Researcher: The target is the pilus assembly protein CpaE from Actinomycetes, possibly just one domain of it.

Its sequence: MLDHALARRLRDAGLRWHPRTGDRFVIETPGFDGDVFTLSDMTIEAHEYPTGTVLGFNGTTEWALDSVAADDSLWLPREDQLRDLLGPVFRGLTRHVDDDEGGGGEGGDGDGDGTVYEVATRSTGAATVDRHRASRAEDAYAHALLSYIDASLRLDEADAR

The starting 80-residue minibinder: SPNRYVNIEIPESDERYRRNYRAAEDYFRRRGLRIRSAEVFRNPKFPRPLYLLDVILENGEEYLILTSRGVVVAEKKIPQ

Computed backbone of the complex, before any changes:
């Protein structure tokens, strides 16, 4: 699951959430415990009849995802959503595994196995690929997306450095 | 600077202008806001279908908008 600090950085960089069924989010209003919610439009239950199964719709969960909930909510994009947002600049995902360190004092954050995910991106006409690394795939995608938004969401020319 | 990427304006007669203007209009309307005017740009550094819009609202506020496939994916308010 995407790191919450990275999700906040994406929102602060300008990323807009368009809520859809199945999206994950956190409500950041005081009094919430940081629990992760999944957006649902309705509850579906199956009802058995002699003539067949009928799907009954018995409610909605649109309880506060009006404009207020959107302002107070933090979207946690899934890996596939982050990849789709990158679109054509996305070039690949690579998993690097390095276990040569033998139980080591590596990582410091409790990763344990040295696994690193790398998201590669390339702008049109660029000679080289940009690489973004993290211990989670979602976090690597989020770093790539932050770079992409920052370079794109401006009127002046992007620095080619 | 010789290494700059220059945004290319999409003229109002272009279908890409109309699609992006409509996407921005729908986006702001859902927030109770109305567009006064907008300019639509394509950045040649990034592959299609990414567009940059400079939007001026009826209330005088100015926003930069990124669109992808007719959907607003990011925004930034320009300080007054």
């Amino acid at each position: 699951m995407l790191d919450h600090a990275l999700a906040r950085r994406l929102r602060d960089a300008g990323l807009r959430w368009h809520p859809r069924t199945g999206d994950r989010f956190v409500i950041e209003t005081p009094g919430f415990d940081g629990d992760v919610f999944t957006l649902s439009d309705m509850t579906i239950e199956a009802h058995e009849y002699p003539t067949g199964t009928v799907l009954g719709f018995n409610g909605t969960t649109e309880w506060a995802l009006d404009s207020v909930a959107a302002d107070d909510s933090l979207w946690l994009p899934r890996e596939d959503q982050l990849r789709d947002l990158l679109g054509p600049v996305f070039r690949g995902l690579t998993r690097h595994v390095d276990d040569d360190e033998g139980g080591g004092g590596e990582g410091g954050d409790g990763d344990g196995d040295g696994t690193v995910y790398e998201v590669a991106t390339r702008s049109t006409g660029a000679a080289t690929v940009d690489r973004h690394r993290a211990s989670r795939a979602e976090d690597a995608y989020a770093h790539a997306l932050l770079s992409y938004i920052d370079a794109s969401l401006r009127l002046d020319e992007a620095d080619a450095r | 600077s010789p290494n700059r990427y220059v945004n290319i304006e999409i003229p109002e007669s272009d279908e890409r202008y109309r699609r992006n203007y409509r996407a921005a209009e729908d986006y702001f309307r859902r927030r109770g806001l109305r567009i006064r005017s907008a300019e639509v740009f394509r950045n040649p550094k990034f592959p299609r279908p990414l567009y940059l819009l400079d939007v001026i609202l009826e209330n005088g506020e100015e926003y930069l908008i990124l669109t992808s496939r007719g959907v607003v994916v990011a925004e930034k308010k320009i300080p007054q």

Where do they meet?

Modeller: The site spans the target's G14–H18 loop, patches around L85 and S123, and a helix and loop covering Y148–D159. All structures and binding outcomes here are computed predictions, not measurements.

Researcher: What does V71S/K76I do? In the binder's fourth strand, V71 touches target H18 and K76 touches target L153.

Modeller: This mutant is predicted to bind more weakly than the start. It has no reliable placement, so contacts cannot explain why.

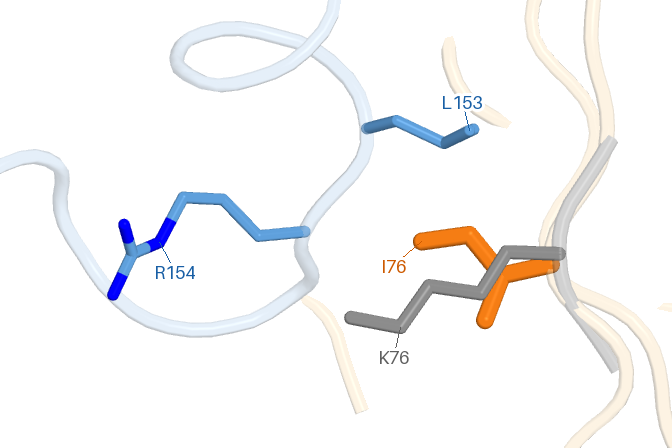
K76I beside target L153 and R154, with the old side chain gray, the new one orange and target residues blue. The close-ups each come from a single predicted structure, whose polar contacts are dashed; a bond that most other predictions lack is treated as absent in the text.

Researcher: And L66S/A74E? Third-strand L66 lies against target S152 and L153, and fourth-strand A74 against target G14.

Modeller: Predicted binding is much weaker, with no dependable pose. Serine may sacrifice nonpolar contact, while glutamate may crowd the target's backbone.

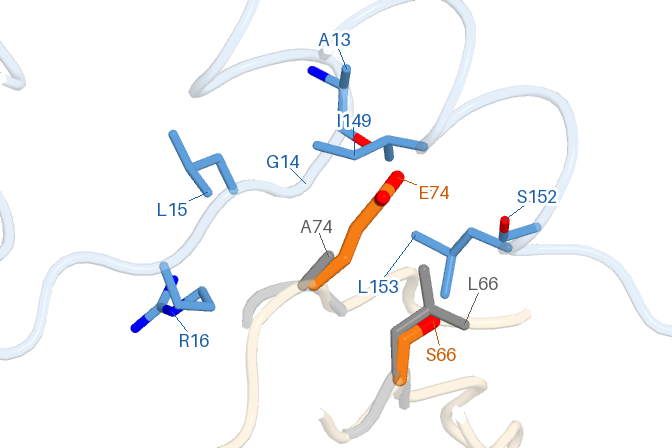
L66S/A74E overlaid on the earlier pose, near target G14, S152 and L153.

Researcher: What about A24V/V73I? Helical A24 has no stable target contact; fourth-strand V73 pairs backbones with target R16 and touches target L85.

Modeller: It is predicted to bind much more tightly and becomes the current lead. I73 keeps both contacts, V24 stays off the interface, and binder K45 gains a hydrogen bond to target T124. Isoleucine may fill space better, or valine may firm up the fold.

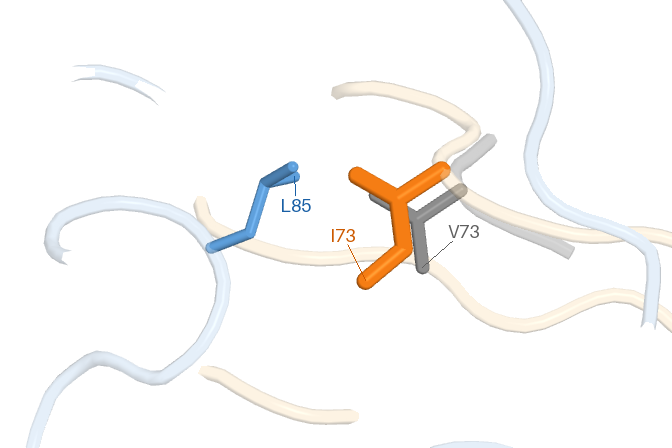
V73I beside target L85.

Researcher: N7R/V71L? Loop residue N7 now grazes target R154–D156, and V71 grazes target H18.

Modeller: Expected binding is far weaker than the current lead's. R7 finds no steady partner, and L71 only brushes target H18 and L85. Binder F46 loses target S152 and binder L66 loses target L153, suggesting loosened packing.

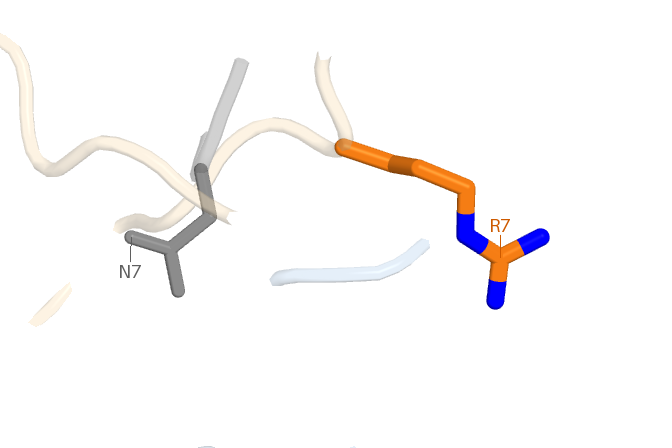
N7R, with no target residue near enough to draw.

Researcher: Y27H/K45L? Helical Y27 hydrogen-bonds to target R16 and touches target H18; loop residue K45 touches target S123 and bonds through its backbone to target T124.

Modeller: The pair is predicted to bind much more weakly. No trustworthy pose emerges, though histidine may be too short to replace tyrosine.

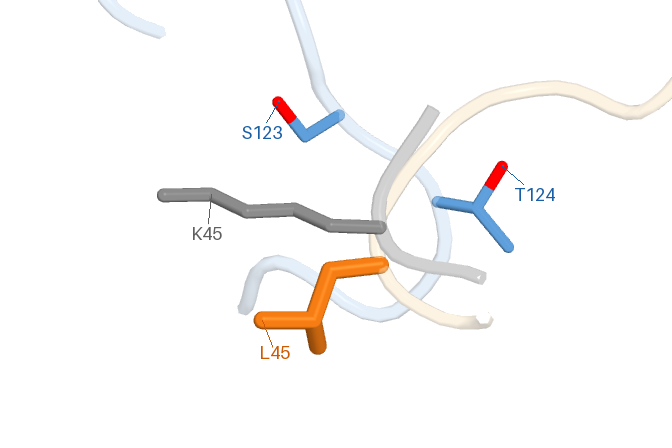
K45L beside target S123 and T124.

Researcher: F46K/E75S? Loop residue F46 rests on target Y148, A151 and S152; fourth-strand E75 pairs backbones with target G14 and touches target R16.

Modeller: Modelled binding weakens sharply, and placement is uncertain. Lysine probably suits that largely nonpolar patch poorly, although serine may contribute.

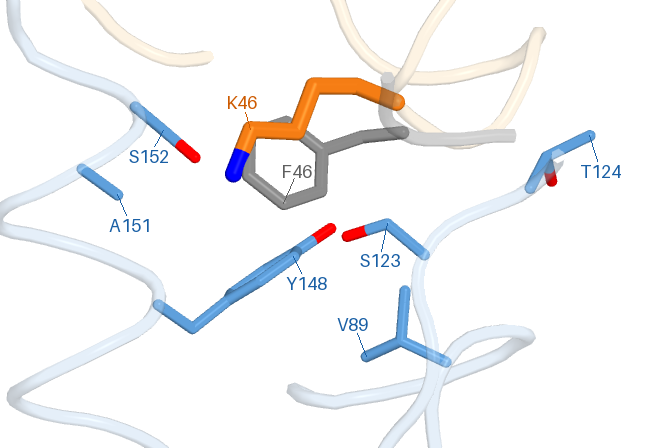
F46K near target Y148, A151 and S152.

Researcher: D26A/F41Y? Helical D26 has no steady target partner, and first-strand F41 touches target L155.

Modeller: This mutant is predicted to bind more tightly, making it the current lead. Y41 retains target L155, and A26 remains uninvolved. Contacts don't explain the gain; alanine might stabilize the helix.

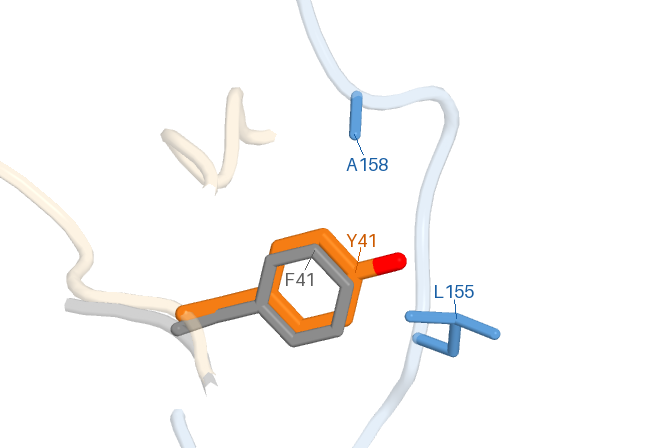
F41Y near target L155 and A158.

Researcher: N7H/L66Q? N7 skims target R154–D156, while L66 sits against target S152 and L153.

Modeller: Much weaker binding is predicted. H7 reaches target L155, but Q66 makes only glancing contacts, and binder K76 loses a hydrogen bond to target L153's backbone. As with serine, polarity at 66 may be costly.

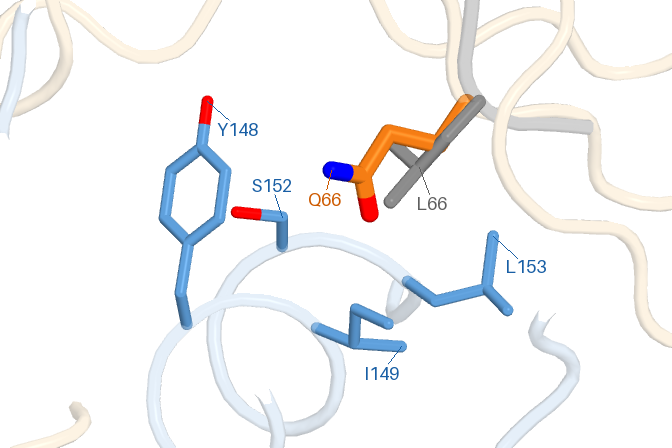
L66Q near target Y148, I149, S152 and L153.

Researcher: N3W/K45T? Loop residue N3 brushes target D156, and K45 pairs backbones with target T124.

Modeller: It is predicted to bind far more weakly. Yet T45 keeps that pairing, while W3 touches target V89, S123, Y148 and A151 and hydrogen-bonds to target S147. The added contacts don't explain the loss, though tryptophan might compete with binder F46.

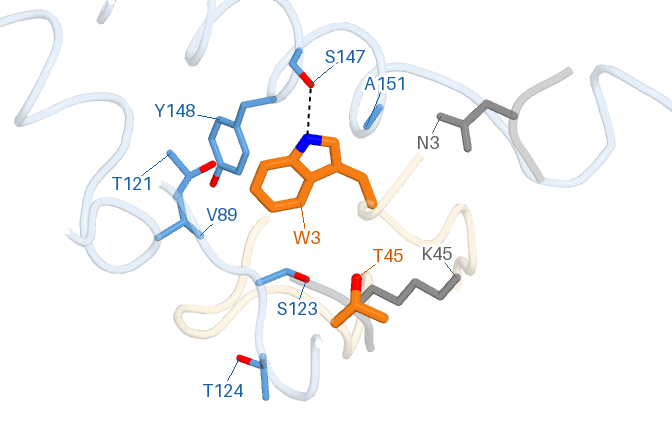
N3W/K45T near target V89, S123, T124 and Y148.

Researcher: Y41K/E75R? Y41 contacts target L155; E75 meets target G14 and R16.

Modeller: Computed affinity falls steeply. The pose changes, leaving K41 without a steady partner and R75 pairing backbones with target T38. Losing the ring, or repulsion from target R16, could be responsible.

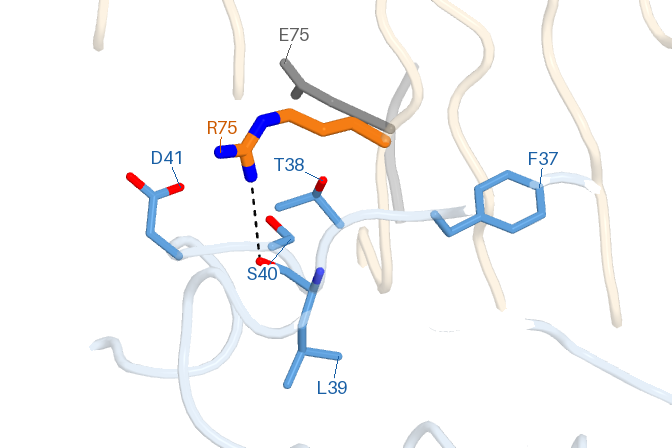
E75R in the new pose, near target F37–D41.

Researcher: N3H/V40A? N3 grazes target D156, and first-strand V40 has no lasting target contact.

Modeller: The pair is predicted to bind more tightly and is carried into the current lead. Neither new residue steadily touches the target, while binder P47 trades target P88 for T124. Any benefit is presumably indirect.

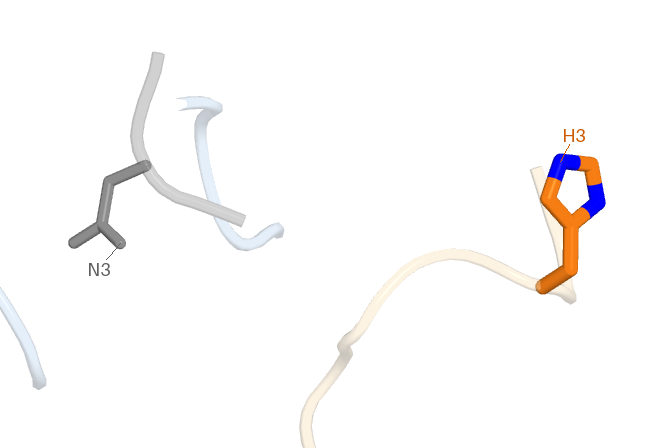
N3H, with no target residue close enough to show.

Researcher: Y27F/P47A? Y27 engages target R16 and H18, and loop residue P47 touches target T124.

Modeller: Predicted binding is weaker. The binder repositions, with F27 brushing target S40 and A47 disengaged. Tyrosine's hydroxyl or proline's rigidity may help hold the earlier pose.

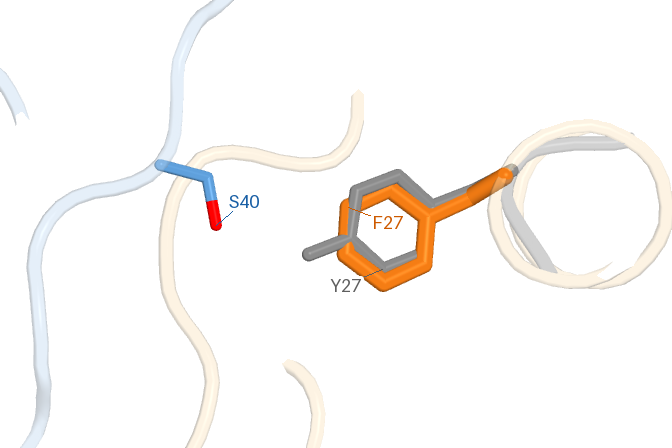
Y27F in the new pose, near target S40.

Researcher: F46I/P47K? F46 now nestles among target V89, S123, Y148, A151 and S152, with P47 against target T124.

Modeller: This one is predicted to bind more weakly. In an altered pose, I46 meets target T29 and F32, and K47 lacks a stable partner. The loop may need its ring, its stiffness or both.

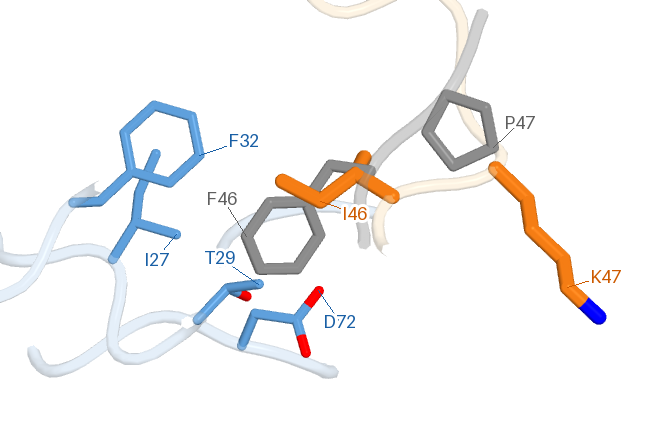
F46I/P47K in the new pose, near target T29 and F32.

Researcher: I65M/E75D? Third-strand I65 skims target L153; E75 lies along target G14 and R16.

Modeller: A large loss of affinity is predicted. The binder shifts, M65 makes no steady contact, and D75 pairs backbones with target T38. Aspartate preserves charge, so length may matter, unless methionine is responsible.

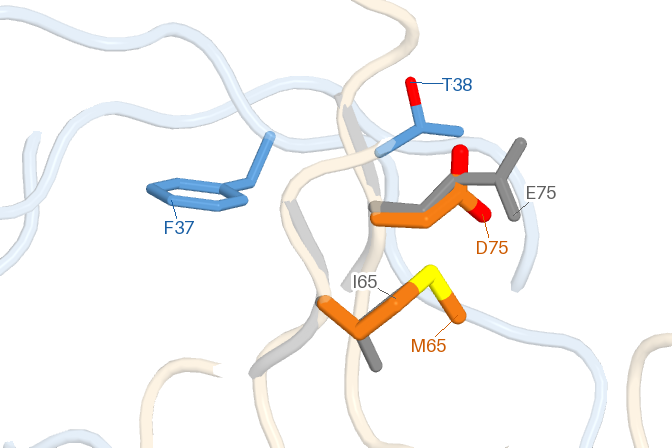
I65M/E75D in the new pose, near target F37 and T38.

Researcher: F46V/V72A? F46 occupies the patch around target Y148, and fourth-strand V72 hydrogen-bonds through its backbone to target H18.

Modeller: The mutant is expected to bind more weakly. It sits differently, with V46 grazing target T29, F32 and S67, and A72 grazing target S40 and M42. Valine may be too small to anchor the loop.

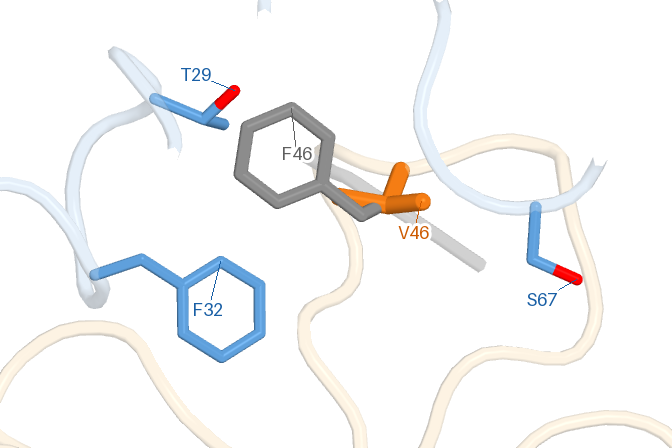
F46V in the new pose, near target T29, F32 and S67.

Researcher: R31K/F46L? Helical R31 sits near the similarly positive target R16, and F46 covers the patch around target Y148.

Modeller: Together they give much weaker predicted binding. K31 has no steady contact, and L46 retains only target Y148 and S152. Reduced coverage may outweigh a new salt bridge between binder E75 and target R16.

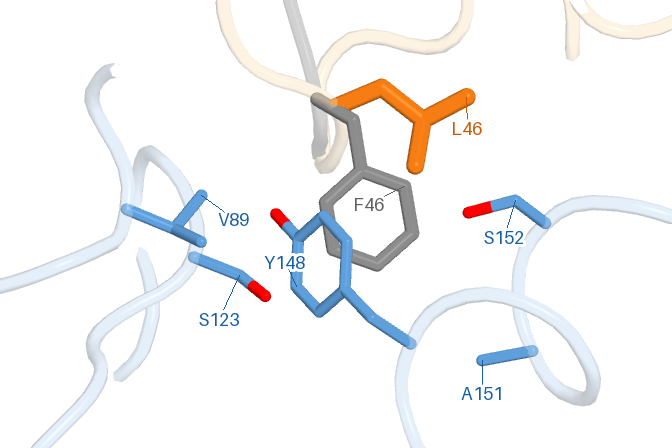
F46L near target V89, S123, Y148, A151 and S152.

Researcher: L50R/L64E? Second-strand L50 touches target Y148, and third-strand L64 lies against target L153–L155.

Modeller: It is predicted to bind far more weakly, without a convincing pose. Burying charges where leucines sat is probably costly.

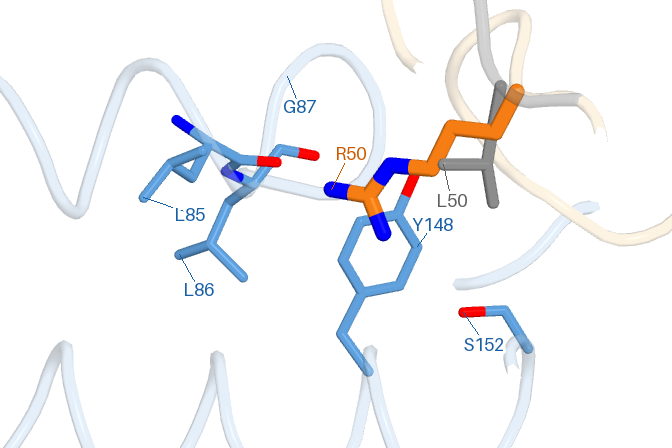
L50R overlaid on the earlier pose, near target L85, Y148 and S152.

Researcher: Which design comes out best?

Modeller: The one carrying N3H/A24V/D26A/V40A/F41Y/V73I, which has a confidently modelled interface and is predicted to bind much more tightly than the start.

Its sequence: SPHRYVNIEIPESDERYRRNYRAVEAYFRRRGLRIRSAEAYRNPKFPRPLYLLDVILENGEEYLILTSRGVVIAEKKIPQ

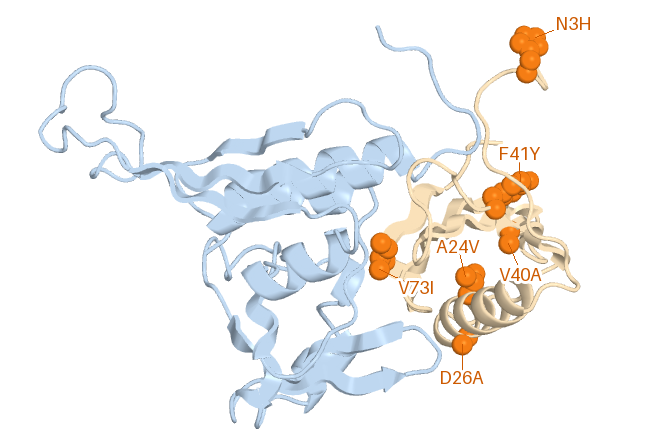
The final complex, with the target pale blue, the binder pale orange and substituted side chains as orange spheres.

Researcher: What does this target want from a binder?

Modeller: The predictions favor a strand whose backbone bonds to target G14, R16 and H18, with nonpolar I73 against target L85 and glutamate at binder position 75. They favor aromatic F46 near target Y148, binder leucines 50, 52, 64 and 66 along target Y148–L155, aromatic Y41 on target L155, and Y27 hydrogen-bonding to target R16.

They disfavor polar or charged replacements for those nonpolar contacts, and smaller aliphatic residues at binder position 46. Predicted gains come with conservative interface substitutions and changes outside the contact surface. Because the substitutions come in pairs, each one's share remains an inference.